Lessons from changing a nanobody against a response regulator receiver domain

The target is a response regulator receiver domain-containing protein from Pelagibacterium luteolum: MIRVLYVEDESLLAISVEEVMESEGYRVQLAHDGDEGLELASSFNPQIIVTDYMMPRLDGLSMVRKLREAGVTVPVIVTTAVPEESLSPELQEQYDIYLGKPFTDAEIIDALRRFNVTV

The starting binder is a nanobody, numbered sequentially rather than by an antibody scheme: QVQLQESGGGLVQAGGSLRLSCTASGRTLSRYPVGWFRQAPGKEREFVATVDLRGYVIDYADSVKGRFTISRDNAKNTVYLQMNSLKPEDTAVYYCAARRSNDYLLRDKFDYWGQGTQVTVSS

Predicted structure:
């Protein structure tokens, strides 16, 4: 199974999207903020990261930058209501797919399947 | 604004190989998903292949799968199209294109285009 770290601070959304991903054959680890995401990335060793942007203290794209500095190079989907064009170029370098909120179950699954990741 | 330049086109025998290169001036390609398109005389421009910023998302047209390989070397600011097992129907002007968005819903919209390079496959 492809391992997905899903970082999302809205609990009902996080659980709903996790269930969709698992039903599609992904192994999912939830993290509820960026600090938890940093911690779990080392133990879970994800192959894909899906993260919200706007989260308290450590935002999702700053979390990704820290992971990349630590040698994590896996593909990243950012999910956010913040328009992509309003993100700085430095933040845009942290993700590989932008998926605007709200998104459908089909959209997140289709985005995940776009990555050329092998088990 | 990005300006794209293709190179590597030419005349080749059927069954042969060519490698096309796409380079950019003004800005680095490493921030952009890049695609190859082609247009044969009297036909509409058609999709060939795309590669995202880090090579995680790669797509091919059905007509070229297994024969063509898209790749990128960000250190050289270059995207390649390796074309193997060429057929006369691959004869076309090949265009490199880049888009400035990684938005999944805009993945089919390319903003920057090169001038094209001619590939001619003879029998």
């Amino acid at each position: 199974m492809i391992r997905v770290l899903y970082v999302e601070d809205e609990s009902l959304l996080a659980i709903s999207v996790e269930e969709v991903m698992e039903s599609e054959g992904y192994r999912v680890q939830l993290a509820h903020d960026g600090d938890e995401g940093l911690e779990l990335a080392s133990s879970f060793n994800p192959q894909i990261i899906v993260t919200d942007y706007m989260m308290p203290r450590l935002d999702g794209l700053s979390m990704v930058r820290k992971l990349r500095e630590a040698g994590v190079t896996v593909p990243v989907i950012v999910t956010t209501a913040v328009p992509e064009e309003s993100l700085s170029p430095e933040l845009q370098e942290q993700y590989d797919i932008y998926l605007g909120k709200p998104f459908t179950d089909a959209e997140i699954i289709d985005a995940l399947r776009r990555f050329n990741v092998t088990v | 604004q990005v300006q794209l330049q293709e190179s590597g086109g030419g005349l080749v025998q059927a069954g042969g190989s060519l490698r096309l290169s796409c380079t950019a001036s003004g800005r680095t390609l490493s921030r952009y998903p890049v695609g190859w398109f082609r247009q044969a005389p009297g036909k509409e421009r058609e999709f060939v292949a795309t590669v995202d910023l880090r090579g995680y998302v790669i797509d091919y047209a059905d007509s070229v799968k297994g024969r063509f390989t898209i790749s990128r070397d960000n250190a050289k600011n270059t995207v390649y199209l390796q074309m193997n097992s060429l057929k006369p129907e691959d004869t076309a002007v090949y265009y490199c294109a880049a888009r400035r968005s990684n938005d999944y819903l805009l993945r089919d919209k390319f903003d920057y285009w090169g001038q094209g390079t001619q590939v001619t496959v003879s029998s």

Every structure and outcome here reflects a prediction of the interface, and none comes from the laboratory.

The first candidate makes the change Y104E in the binder's CDR3. In the starting design, our initial reference, Tyr104 forms a backbone-to-backbone hydrogen bond with the target's strand residue Tyr98 and lies against Leu99, Asp110, Ala111 and Arg114. The prediction is a worse binder. The candidate has no dependable docked position. Glutamate could still make the backbone bond, so the likely trouble is that it replaces a broad ring with a charge beside Asp110.

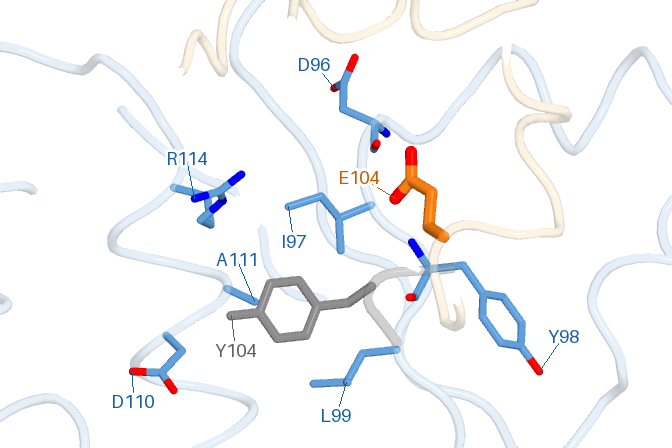
Y104E overlaid on the reference pose near target Tyr98, Leu99, Asp110 and Arg114, with the old side chain gray, the new one orange and target residues blue. Here and below, any dashes link polar atoms that lie close in one sampled model; only those that persist from model to model count as bonds in the text.

Next comes Y104L, replacing the same ring where it spans the target's strand and helix. Taken on its own, Y104L appears in the model to disfavor binding. Again no reliable pose emerges. Leucine is hydrophobic but shorter and branched, which suggests that this surface needs the reach and flat face of the ring.

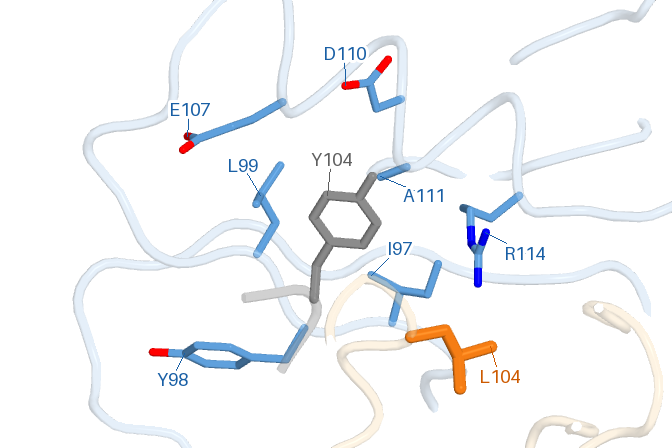
Y104L overlaid on the reference pose near target Leu99, Ala111 and Arg114.

N102L is also in CDR3. The binder's Asn102 rests against target Tyr95 and uses its backbone to hydrogen-bond with Glu84 and the backbone of Tyr98. Relative to the reference, predicted binding deteriorates. The placement becomes uncertain, perhaps because a branched, nonpolar side chain fits poorly among so many polar groups.

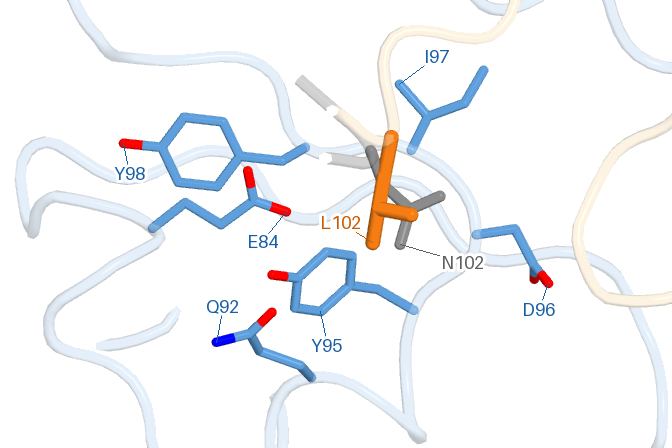
N102L overlaid on the reference pose near target Glu84, Tyr95 and Tyr98.

The next candidate pairs D103N with Y104L. The binder's Asp103 leans on target Tyr98, while Tyr104 covers the patch from Leu99 to Arg114. If both are introduced, the predicted verdict for binding is impairment. The complex is poorly defined. Since Y104L already loses alone, we learn only that removing the neighboring charge does not rescue it.

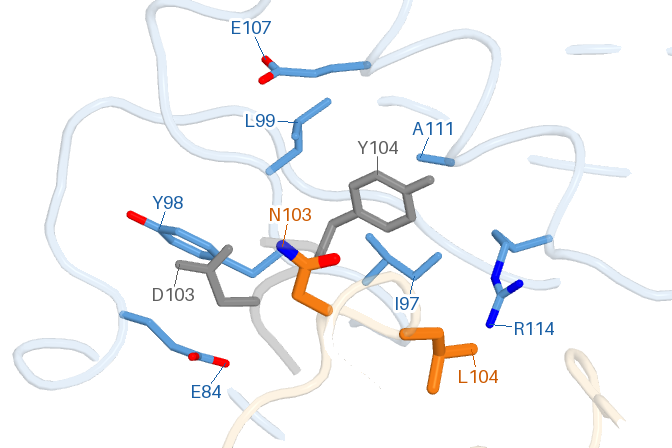
D103N and Y104L overlaid on the reference pose near target Tyr98, Leu99 and Arg114.

Now take S101K with D103F. The binder's Ser101 hydrogen-bonds to Glu84 on a target helix, and Asp103 touches Tyr98. Against the target, this pair is a predicted regression from the reference. No trustworthy arrangement is found. Lysine near a glutamate and phenylalanine near a tyrosine sound compatible, but either larger side chain might crowd the loop, and we cannot tell them apart here.

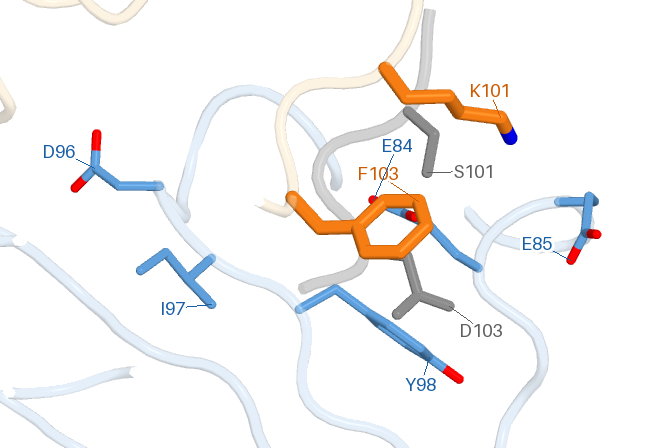
S101K and D103F near target Glu84 and Tyr98.

R107N alters a CDR3 arginine whose positive charge sits close to that of target Arg114. As far as predicted binding goes, R107N is detrimental. The binder's position is no longer well determined. Removing a like charge might be expected to help, so the contacts do not explain this result.

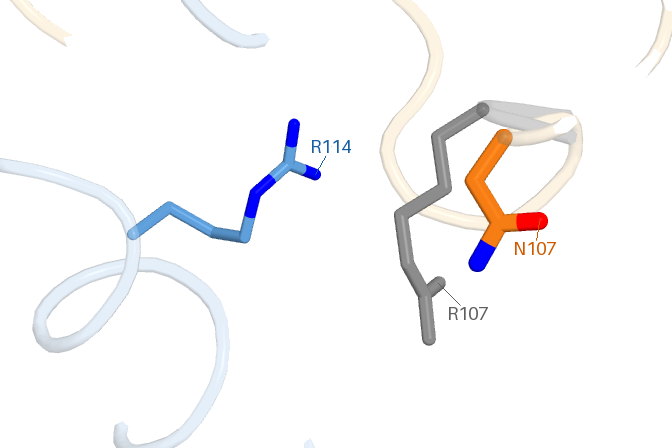
R107N beside target Arg114.

N102R returns to the binder's asparagine that touches target Tyr95 and makes backbone bonds to Glu84 and Tyr98. The prediction is a better binder. Arg102 keeps those contacts, adds a hydrogen bond to the backbone of target Gln92 and lies against Asp96. Unlike leucine, arginine has a flexible stem and a hydrogen-bonding, positive tip, which plausibly suits this acidic neighborhood. N102R is carried forward in the new reference, where Tyr104 also hydrogen-bonds to target Asp110.

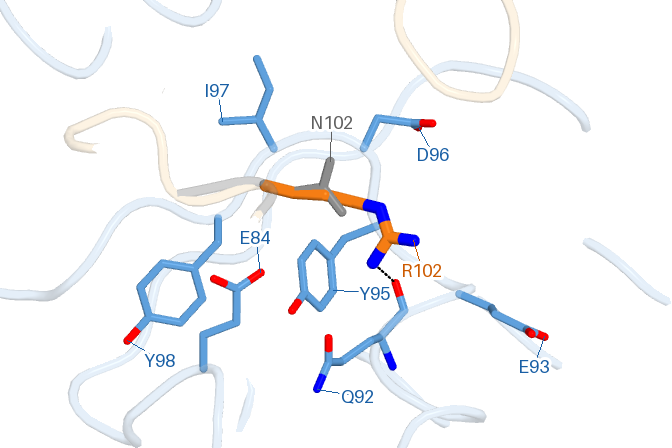
N102R near target Glu84, Gln92, Tyr95, Asp96 and Tyr98.

Consider D103E with Y104K. The binder's Asp103 now contacts target Tyr98 with the like charge of Glu84 nearby, and Tyr104 holds its patch between strand and helix. Taken together, these changes appear in the model to disfavor binding strongly. No convincing pose remains. Losing the ring is the likely cause, given the earlier candidates, although the longer acid at 103 may contribute.

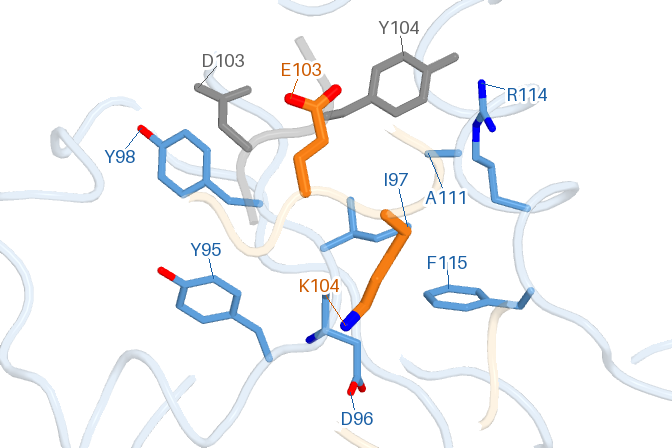
D103E and Y104K overlaid on the reference pose near target Tyr98, Ala111 and Arg114.

Y104L now appears in the Arg102 background, replacing a tyrosine that touches target Leu99, Ala111 and Arg114 and bonds to Asp110. Relative to the reference, predicted binding deteriorates sharply. The docking is again unreliable. Arg102 apparently cannot compensate for the missing ring and hydroxyl.

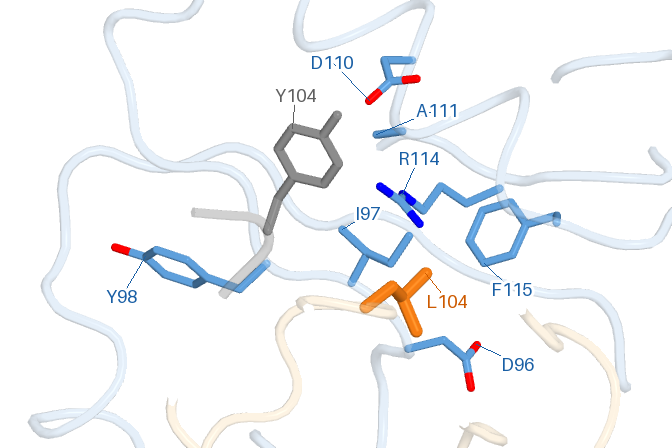
Y104L overlaid on the reference pose near target Tyr98, Asp110, Ala111 and Arg114.

Another candidate combines S101F and L105P in CDR3. Ser101 supplies its hydrogen bond to target Glu84, whereas Leu105 only grazes Glu107. If these are introduced, the predicted verdict is severe impairment. The model cannot place the binder with assurance. Phenylalanine lacks serine's hydroxyl, and proline restricts the backbone right beside Tyr104, so either could be responsible.

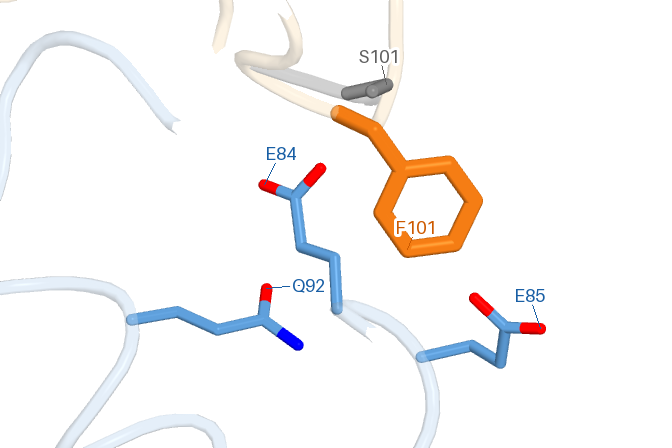
S101F near target Glu84, Glu85 and Gln92.

Y104M puts methionine in place of the binder's ring that covers target Leu99 and Ala111 and bonds to Asp110. Against the target, it is a large predicted regression from the reference. Its pose is unresolved. Methionine is long and adaptable, but it is neither flat nor a good hydrogen-bond donor, which supports the inference that hydrophobicity alone is insufficient here.

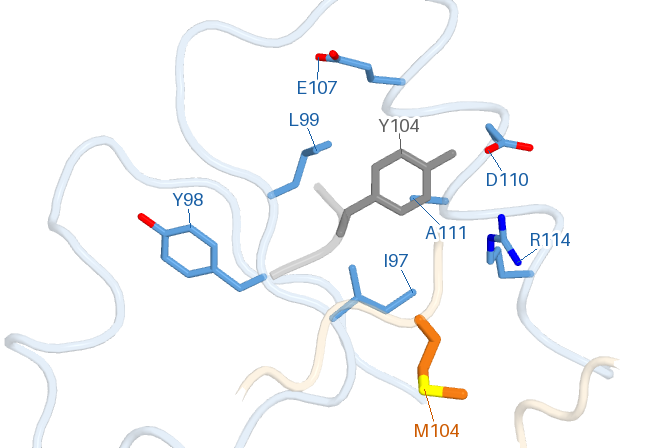
Y104M overlaid on the reference pose near target Leu99, Asp110, Ala111 and Arg114.

R54D reverses a charge in CDR2. The binder's Arg54 forms a salt bridge with target Asp96 and a hydrogen bond to the backbone of Glu93, while sitting near the like charge of Arg68. As far as predicted binding goes, R54D is highly detrimental. No dependable complex results. Aspartate is short and would likely repel Asp96, which seems to outweigh any attraction to Arg68.

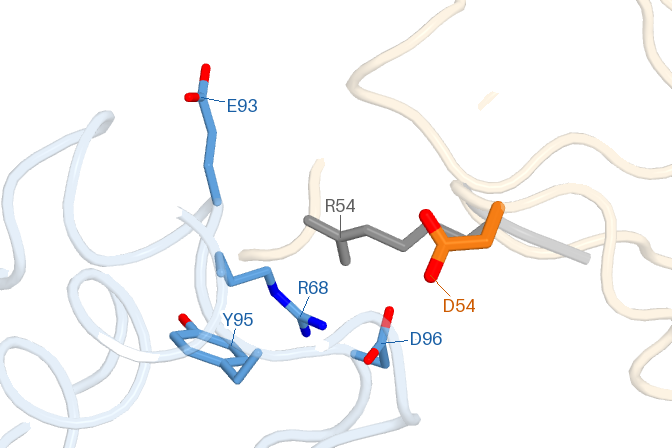
R54D overlaid on the reference pose near target Arg68, Glu93 and Asp96.

D59T and Y104D arrive together. The binder's Asp59, in CDR2, forms a salt bridge with target Arg114, which the Tyr104 ring also touches. The prediction is a much worse binder. The interface is too uncertain to read. Replacing the ring with a small acid near Asp110 could account for this, so the candidate says little about Asp59.

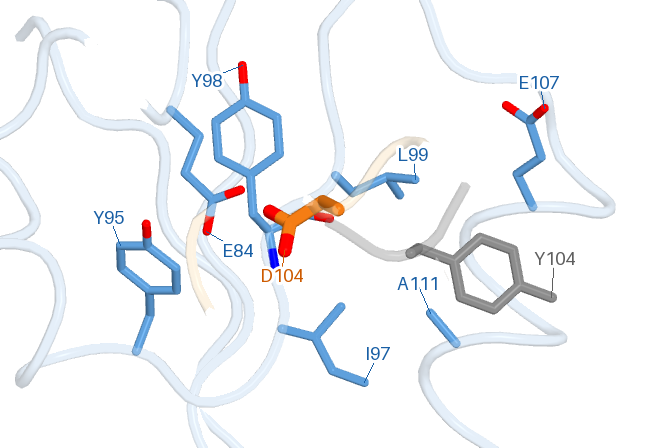
Y104D overlaid on the reference pose near target Tyr98, Leu99, Glu107 and Ala111.

Next, D59A is paired with L105H, replacing the binder's salt bridge to target Arg114 and its glancing contact with Glu107. Taken together, they appear in the model to favor binding. Ala59 has no consistent target contact, while His105 rests against Glu107 and hydrogen-bonds to it. A polar ring plausibly suits this acidic helix residue better than leucine does. Neither change is tested alone, so neither gets the credit, but the salt bridge is dispensable in this combination. Both join N102R in the reference.

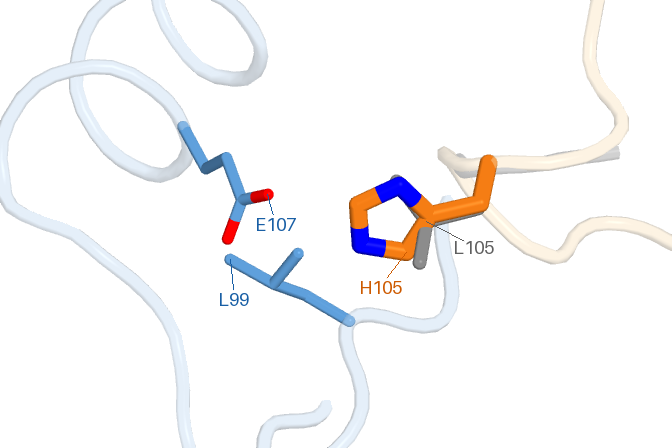
L105H near target Leu99 and Glu107.

V57A trims a CDR2 side chain that lies against Phe115, in a loop near the target's C terminus. Relative to the reference, predicted binding improves. Ala57 keeps the Phe115 contact, and the backbone of the binder's Ile58 gains a hydrogen bond to target Asn116. The smaller side chain may let the two backbones settle more favorably. V57A is kept.

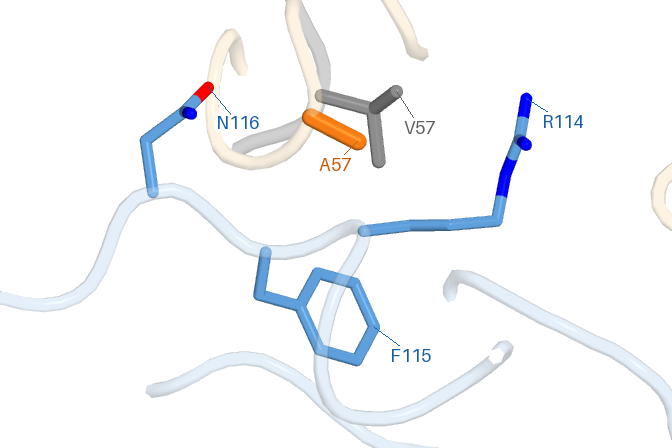
V57A near target Arg114, Phe115 and Asn116.

The best design overall carries V57A, D59A, N102R and L105H. It is predicted to bind far better than the start, although confidence in its interface is only moderate. Its sequence is: QVQLQESGGGLVQAGGSLRLSCTASGRTLSRYPVGWFRQAPGKEREFVATVDLRGYAIAYADSVKGRFTISRDNAKNTVYLQMNSLKPEDTAVYYCAARRSRDYHLRDKFDYWGQGTQVTVSS

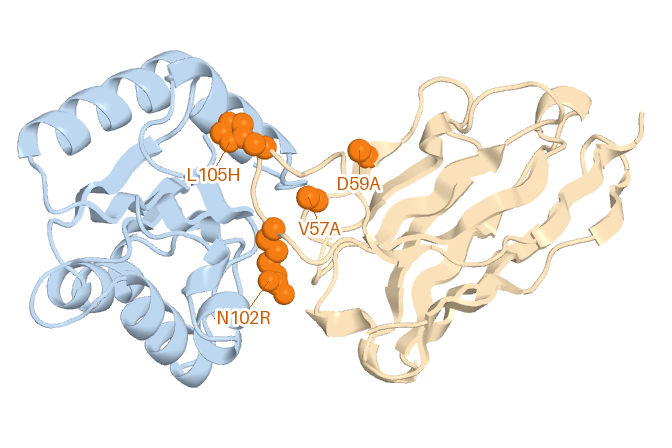
The final complex, with the target pale blue, the binder pale orange and side chains that differ from the start as orange spheres.

For this target, the predictions favor a CDR3 that pairs its backbone with target Tyr98 through binder positions 102 and 104. They favor tyrosine at 104, covering Leu99, Ala111 and Arg114 and bonding to Asp110; every replacement tried loses, though none is aromatic. Position 102 does best with a long, positive side chain beside Tyr95 and Asp96, although the Gln92 bond is absent from the final model. Histidine at 105 complements Glu107, with the caveat that it arrives alongside Ala59.

In CDR2, the predictions favor arginine at 54 facing target Asp96 and a small residue at 57 against Phe115. The binder's Tyr56, which touches Val74, Pro75 and Phe115, and Arg31, which pairs with Glu93, persist but are untested. The predictions argue against leucine at 102, an acid at 54, and trading Arg107 for asparagine merely to remove a like charge. Bulk at 101 or 103 and proline at 105 also deserve caution, though they lose only in pairs.